Interviewer: The target is a heme-degrading monooxygenase from Geobacillus: MTAMYLVANEIRVKKGFASQLVKRFEERKGIEKAPGFVRLDILVNEQPNNYDEVRVCTMWETKDAFIGWTKSEAFRKAHDQRGKAPLDYVLGNQMYAYEVALTFGG

The starting binder is a nanobody: QVQLQESGGGLVQAGGSLRLSCAASGYGFSLYVMGWYRQAPGKEREFVAAIYLDGSTDYADSVKGRFTISRDNAKNTVYLQMNSLKPEDTAVYYCAAPPPLFTDLTYWGQGTQVTVSS

Computed backbone of the complex, before any changes:
């Protein structure tokens, strides 16, 4: 039995810049059409005093589906963004991955 | 977050070999697609090779059969073995680590110079 797979990118931005980062995800750049893609949630947490958190959460039918996305032409083209202005408001990020042990809902 | 440091560049005669290394620091190295890119003077940065989470690889046509990318997740290191080097391989070589879910936040090393003399 192959577990569903959740991958998250926790991105920290300068306080007050969460909405600016969220706007960059309005163009989903093909991830929503990747084989085995289940859902994308963009989450905002503004509770910390000195930064905002934006968390990019994706659910995949399997780990292999996620790996397939990373091999796609859409992923490669998005990766090659040299020449754009840096995202000066991004303070850092951390990636997490989970096998989904239980899920309930509709 | 990931920080990347390349090493192993230098001057080499055509037909020779070099091995580049890219040391990564930070958590989650195994969750990143790792890649090598290069930029010759006056040219745009171009893709060289990638290695994926399952160990599979892709190469630019210009380097297939001559270059080999590999990774060692235990050492947080990516390698580029470059054989049968040609003068047109002369460039600054960069290690890259795009986060799979936000490629606008791609981490790059500072680069290492490779010069191939005829």
């Amino acid at each position: 039995m192959t577990a569903m797979y959740l991958v998250a990118n926790e991105i920290r931005v300068k306080k007050g810049f969460a909405s600016q980062l969220v706007k960059r995800f309005e163009e989903r750049k093909g991830i929503e059409k990747a084989p085995g893609f289940v859902r994308l949630d963009i989450l905002v947490n503004e509770q910390p005093n000195n930064y905002d958190e934006v968390r990019v959460c994706t659910m995949w039918e399997t780990k292999d589906a996620f790996i397939g996305w990373t091999k796609s032409e859409a992923f490669r083209k998005a990766h090659d963004q040299r020449g754009k202005a840096p995202l000066d408001y991004v303070l850092g990020n951390q990636m997490y991955a989970y096998e989904v042990a239980l899920t309930f809902g509709g | 977050q990931v920080q990347l440091q390349e090493s192993g560049g230098g001057l080499v005669q055509a037909g020779g070999s070099l091995r580049l290394s890219c040391a990564a620091s930070g958590y989650g190295f195994s969750l990143y697609v790792m890649g090598w890119y290069r930029q010759a003077p006056g040219k745009e940065r171009e893709f060289v090779a990638a290695i994926y989470l399952d160990g599979s690889t892709d190469y630019a046509d210009s380097v297939k059969g001559r270059f080999t990318i590999s990774r060692d997740n235990a050492k947080n290191t990516v390698y580029l073995q470059m054989n049968s080097l040609k003068p047109e391989d002369t460039a600054v070589y960069y290690c890259a680590a795009p986060p799979p879910l936000f490629t606008d936040l791609t981490y790059w090393g500072q680069g290492t110079q490779v010069t191939v003399s005829s």

How does it sit?

Designer: The complexes here are predicted structures, and effects on binding come from computation, not measurement. Numbering is sequential along each chain, not an antibody scheme. CDR1 lies against the target strand from N93 to A97, while CDR2 meets the helix bearing F66, I67, T70 and K71. CDR3 reaches between the target's sheet and helices, placing L101 against V7, N9 and M95, and F102 against I11, L21, F25 and L87.

Interviewer: What does D54S do in CDR2?

Designer: It is predicted to bind far worse. The aspartate packs against target I67 and forms a salt bridge with K71, whereas serine, shorter and uncharged, hardly reaches either. Losing that charge pair is the likely cost. The starting design remains the parent, the design each mutant is built on and compared with.

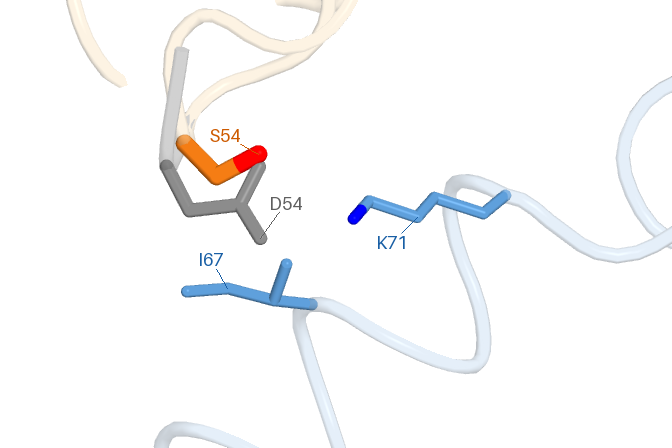
D54S beside target I67 and K71, with the old side chain gray, the new one orange and target residues blue. Dashes in these pictures mark polar contacts in a single prediction; some don't hold up in repeat predictions, and the text doesn't count them.

Interviewer: And P99S, in CDR3?

Designer: Predicted affinity increases. Proline only grazes the target, but serine hydrogen-bonds to target N9 and, through the backbone, to H79. A small polar residue with a freer backbone may settle more easily here. Binder Y27 also gains contact with target Y96. This mutant becomes the parent.

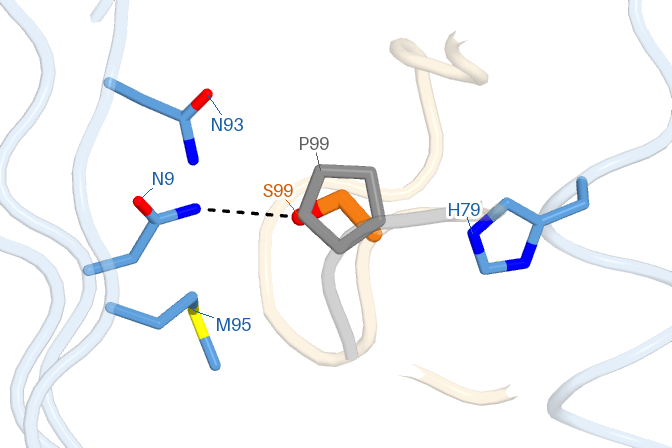
P99S with target N9, H79, N93 and M95.

Interviewer: What about Y27Q in CDR1?

Designer: It ranks about the same. Tyrosine rests on target Q94 and Y96, and glutamine retains only Q94, so the ring seems to contribute little. The parent keeps its tyrosine.

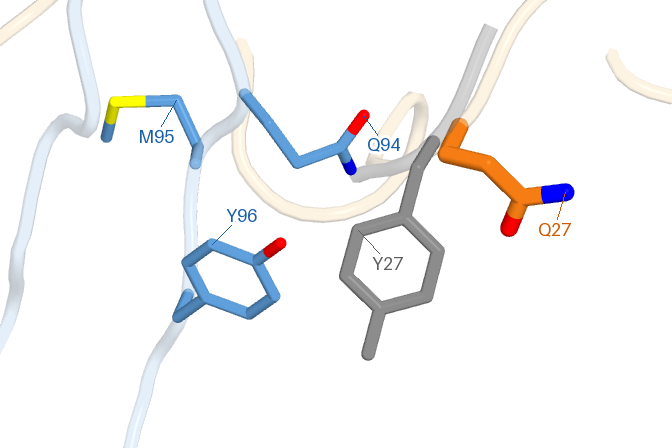
Y27Q with target Q94, M95 and Y96.

Interviewer: Suppose we pair it with a CDR3 mutation, Y27Q+F102Y?

Designer: Predicted affinity is essentially unchanged. Q27 now hydrogen-bonds to target Q94. At 102, phenylalanine touches target I11, L21, F25, L87 and V90, while tyrosine keeps just F25. The contacts don't show why that loss costs so little. Neither mutation is kept.

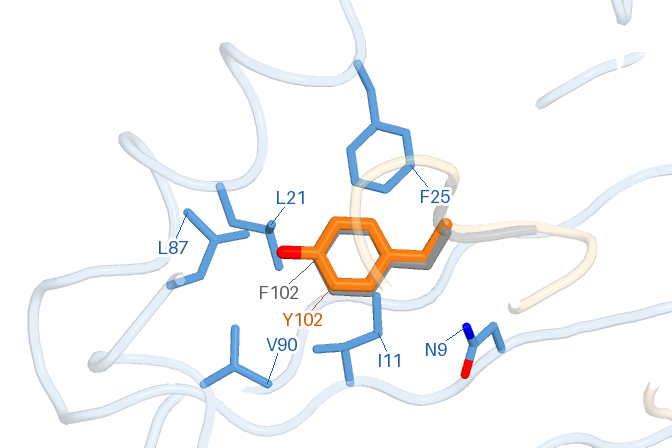
F102Y with target I11, L21, F25, L87 and V90.

Interviewer: How does V33T+P100T fare?

Designer: This mutant ranks lower and is dropped. In CDR1, the more polar T33 largely lets go of target T70, which valine packs against. T100 preserves proline's contacts with target F66, M95 and W69, but neighboring L101 loses target A8 and M95. Either mutation could be responsible.

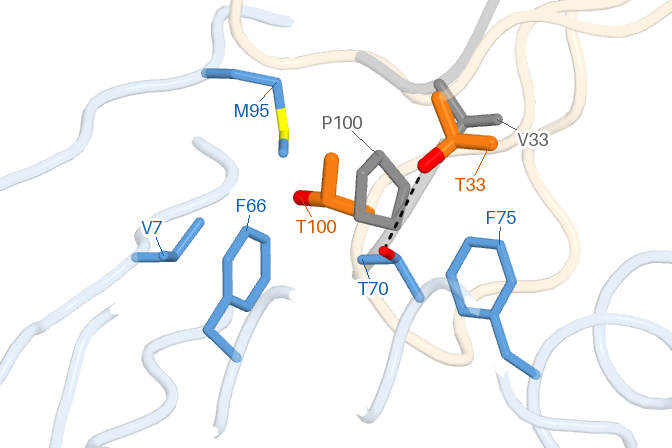
V33T+P100T with target V7, F66, T70, F75 and M95.

Interviewer: What happens with P98R+S99P?

Designer: The pair is predicted to destabilize the complex, so the parent stands. P98 lies against target F75 and H79, and the long, charged arginine holds only H79. Restoring proline at 99 removes the hydrogen bond to target N9. That reversal undoes an earlier gain, so arginine's own effect is unclear.

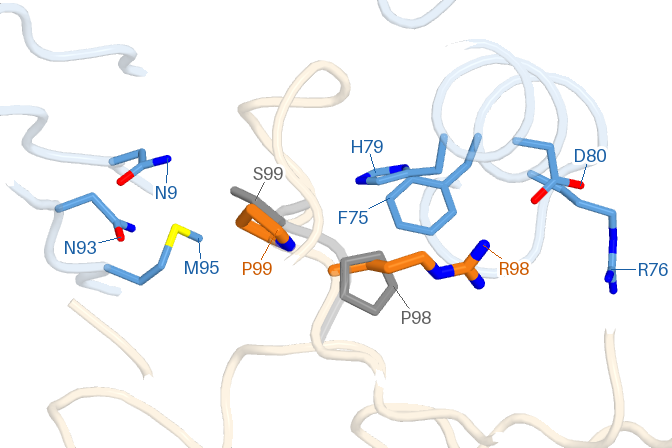
P98R+S99P with target N9, F75, H79 and M95.

Interviewer: And V33N+P100I?

Designer: Predicted affinity decreases sharply, and both are discarded. N33 trades valine's packing on target T70 for hydrogen bonds. I100 adds contact with target V7 and T70 but lacks proline's backbone hydrogen bond to W69. L101 again loses target A8 and M95. Perhaps the loop seats less well without proline, though the two mutations can't be separated.

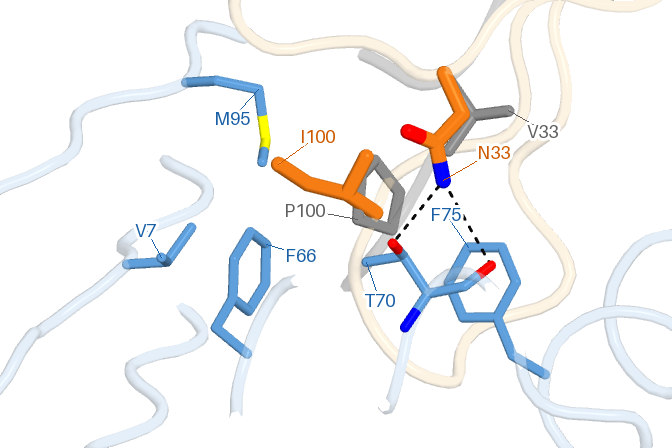
V33N+P100I with target V7, F66, T70 and M95.

Interviewer: What does Y32M+Y107K give?

Designer: It ranks worse. Both tyrosines hydrogen-bond to target N93, and Y32, in CDR1, also leans on M95. Methionine makes no lasting contact, and lysine, at the end of CDR3, only brushes N93. L101 also shifts off target V7, A8 and N9. The tyrosines may help hold the loops in place, and both stay.

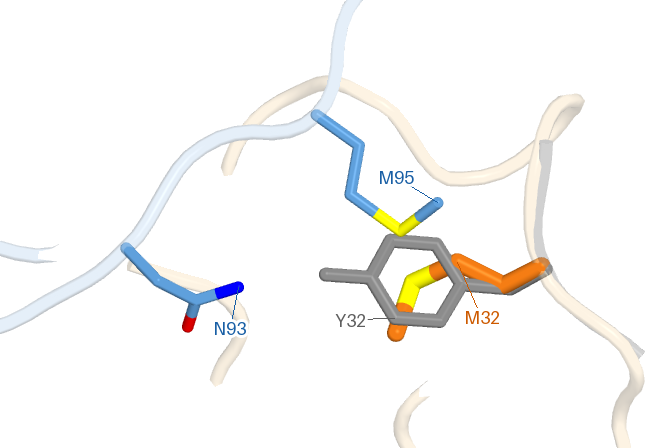
Y32M with target N93 and M95.

Interviewer: How about T103P in CDR3?

Designer: There is no real change in rank. Threonine contacts target A78 and H79, with a backbone hydrogen bond to K84, whereas proline sits against F25. Binder S99 loses its bond to target N9, and D104 its packing on R24. The gains and losses apparently balance, and the parent is unchanged.

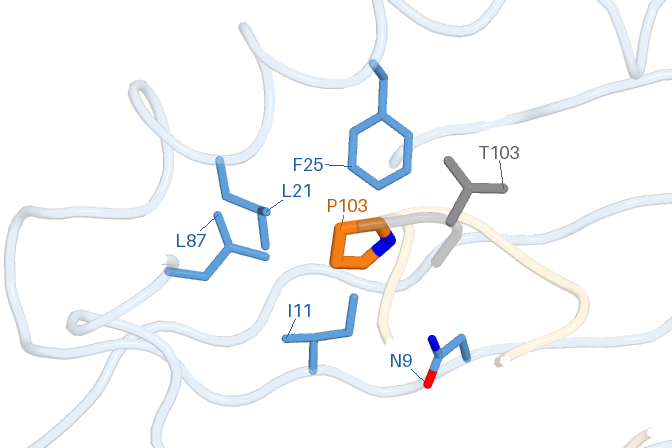
T103P with target N9, I11, L21, F25 and L87, the old binder laid onto the new pose.

Interviewer: What comes of L101F?

Designer: The mutant is predicted to bind worse. Leucine fits against V7, A8, N9, T58 and M95 on the target's sheet, but phenylalanine touches only N9 and V56. Next door, F102 loses target I11 and L21. The rigid ring is probably the wrong shape for this space, so leucine stays.

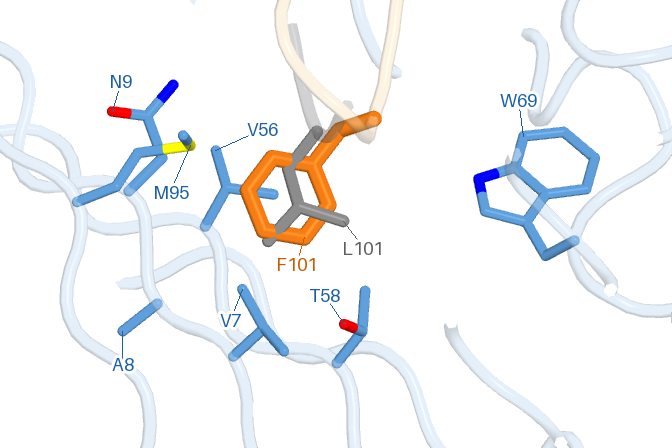
L101F with target V7, A8, N9, V56, T58 and M95.

Interviewer: And V33I+D104Y?

Designer: It ranks lower, and neither is retained. I33 adds target F75 to valine's contact with T70. In CDR3, Y104 packs on target R24 and K84 but cannot make aspartate's salt bridge to R24. Extra bulk or the missing charge might explain it, but neither mutation appears alone.

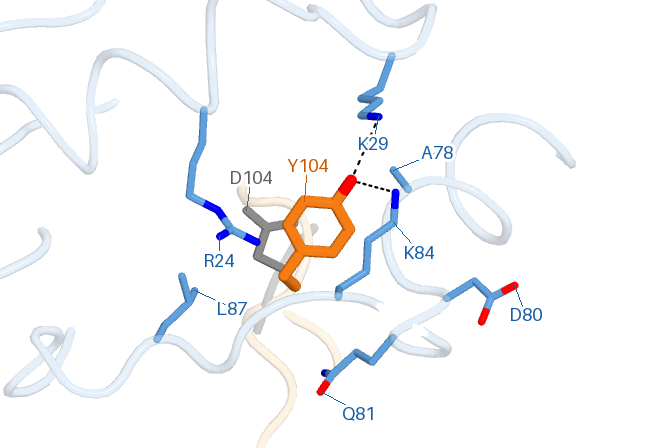
D104Y with target R24, K29, K84 and L87.

Interviewer: What about combining F102Y+T103P?

Designer: Together they are predicted to stabilize the complex, giving a new parent. Y102 leaves most of phenylalanine's partners, packs on target F25, K29, L40 and V56, and makes a backbone hydrogen bond to N9. P103 moves from threonine's place by target A78 and H79 to F25 and L87. D104 takes over A78 and H79 and pairs with K29, although S99 loses its N9 bond. Neither mutation helped in its earlier setting, which suggests that proline shapes the loop in a way tyrosine can use.

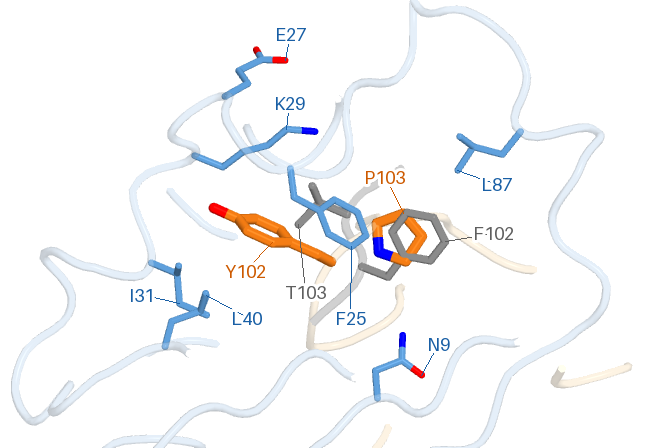
F102Y+T103P with target N9, F25, K29, L40 and L87.

Interviewer: What does T106Y do, further along CDR3?

Designer: Predicted affinity decreases. Tyrosine packs on target H79, which threonine scarcely touches. However, Y102 shifts toward target L21 and R24, giving up its backbone bond to N9 and its contacts with K29 and L40. The added ring may disturb the loop, and threonine is kept.

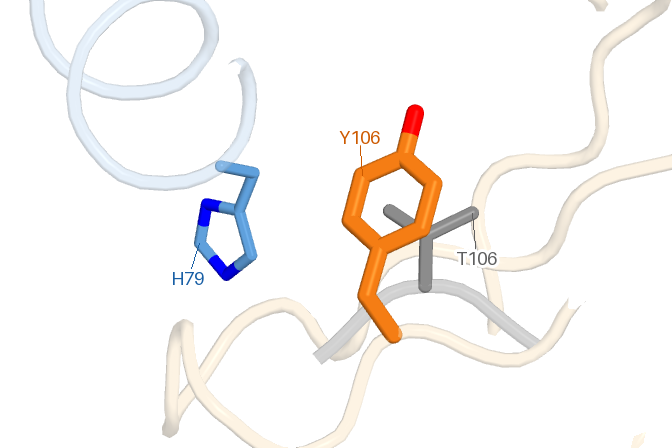
T106Y with target H79.

Interviewer: And D104E?

Designer: It ranks higher and becomes the parent. Glutamate keeps aspartate's packing on target A78 and H79 and the backbone hydrogen bond to Q81, but loses the K29 salt bridge. Meanwhile, Y102 gains hydrogen bonds to the backbone of target L21 and F25. The longer side chain may let the loop adjust so that the tyrosine hydroxyl finds partners.

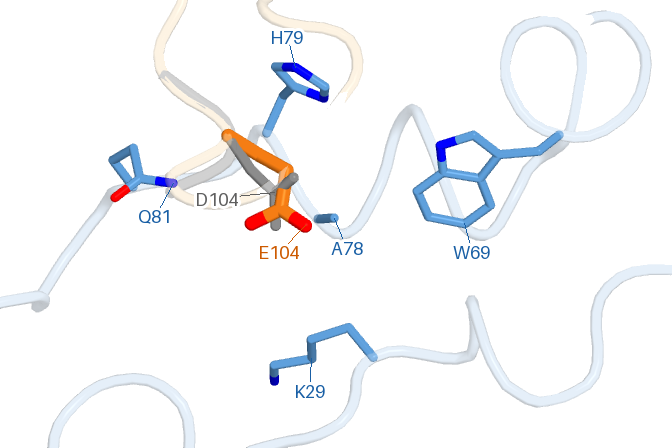
D104E with target K29, A78, H79 and Q81.

Interviewer: How does L31F+Y102F compare?

Designer: It is predicted to bind much worse, so the parent stays. In CDR1, F31 keeps leucine's contacts with target M95 and A97 but loses Y96. F102 returns to target I11, L21, F25 and L87, without any of tyrosine's hydrogen bonds. Their loss is a plausible cause, though L31F may share the blame.

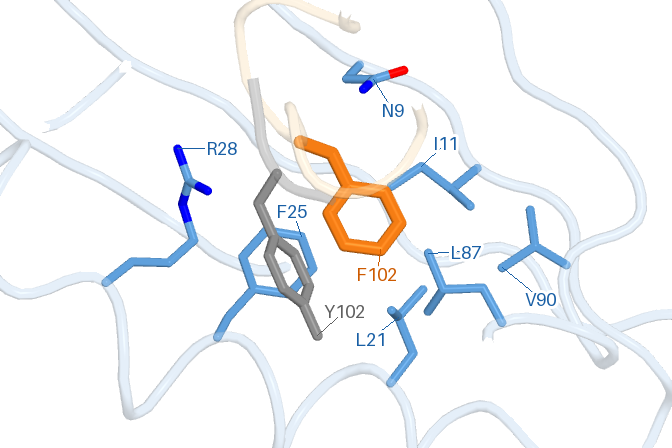
Y102F with target N9, I11, L21, F25 and L87.

Interviewer: What about S56A+P98L?

Designer: Predicted affinity holds about level. In CDR2, alanine gives up serine's hydrogen bond to target K71, while L98 packs on F75 and H79 as proline does. Both positions seem tolerant, unless opposite effects cancel. Neither mutation is carried forward.

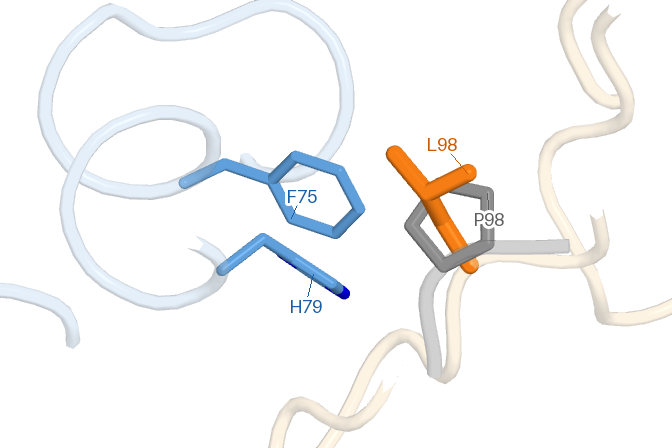
P98L with target F75 and H79.

Interviewer: Which design comes out best overall?

Designer: The one carrying P99S+F102Y+T103P+D104E, all in CDR3. It ranks far better than the start, with a confidently predicted interface.

Its sequence is: QVQLQESGGGLVQAGGSLRLSCAASGYGFSLYVMGWYRQAPGKEREFVAAIYLDGSTDYADSVKGRFTISRDNAKNTVYLQMNSLKPEDTAVYYCAAPSPLYPELTYWGQGTQVTVSS

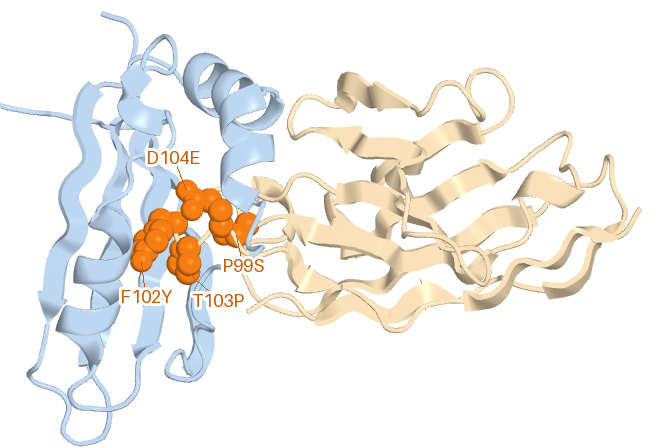
The whole final complex, with the target pale blue, the binder pale orange and side chains that differ from the start as orange spheres.

Interviewer: So what does this target want from a binder?

Designer: The predictions favor a CDR3 that fits closely between sheet and helices. That means leucine at 101 against target V7, N9 and M95, and a tyrosine at 102, supported by proline at 103, that hydrogen-bonds to the backbone of target L21 and F25. Serine is preferred to proline at 99, and glutamate to aspartate at 104, both beside target H79. In CDR2, they favor aspartate at 54, facing target K71.

On evidence from paired mutations only, they also favor keeping L31, V33, P100 and the tyrosines at 32 and 107, near target N93. Positions 27, 56 and 98 look more forgiving. The things to avoid are removing the charge at 54, putting aromatic rings at 101 or 106, and accepting a new local contact that unseats the rest of CDR3.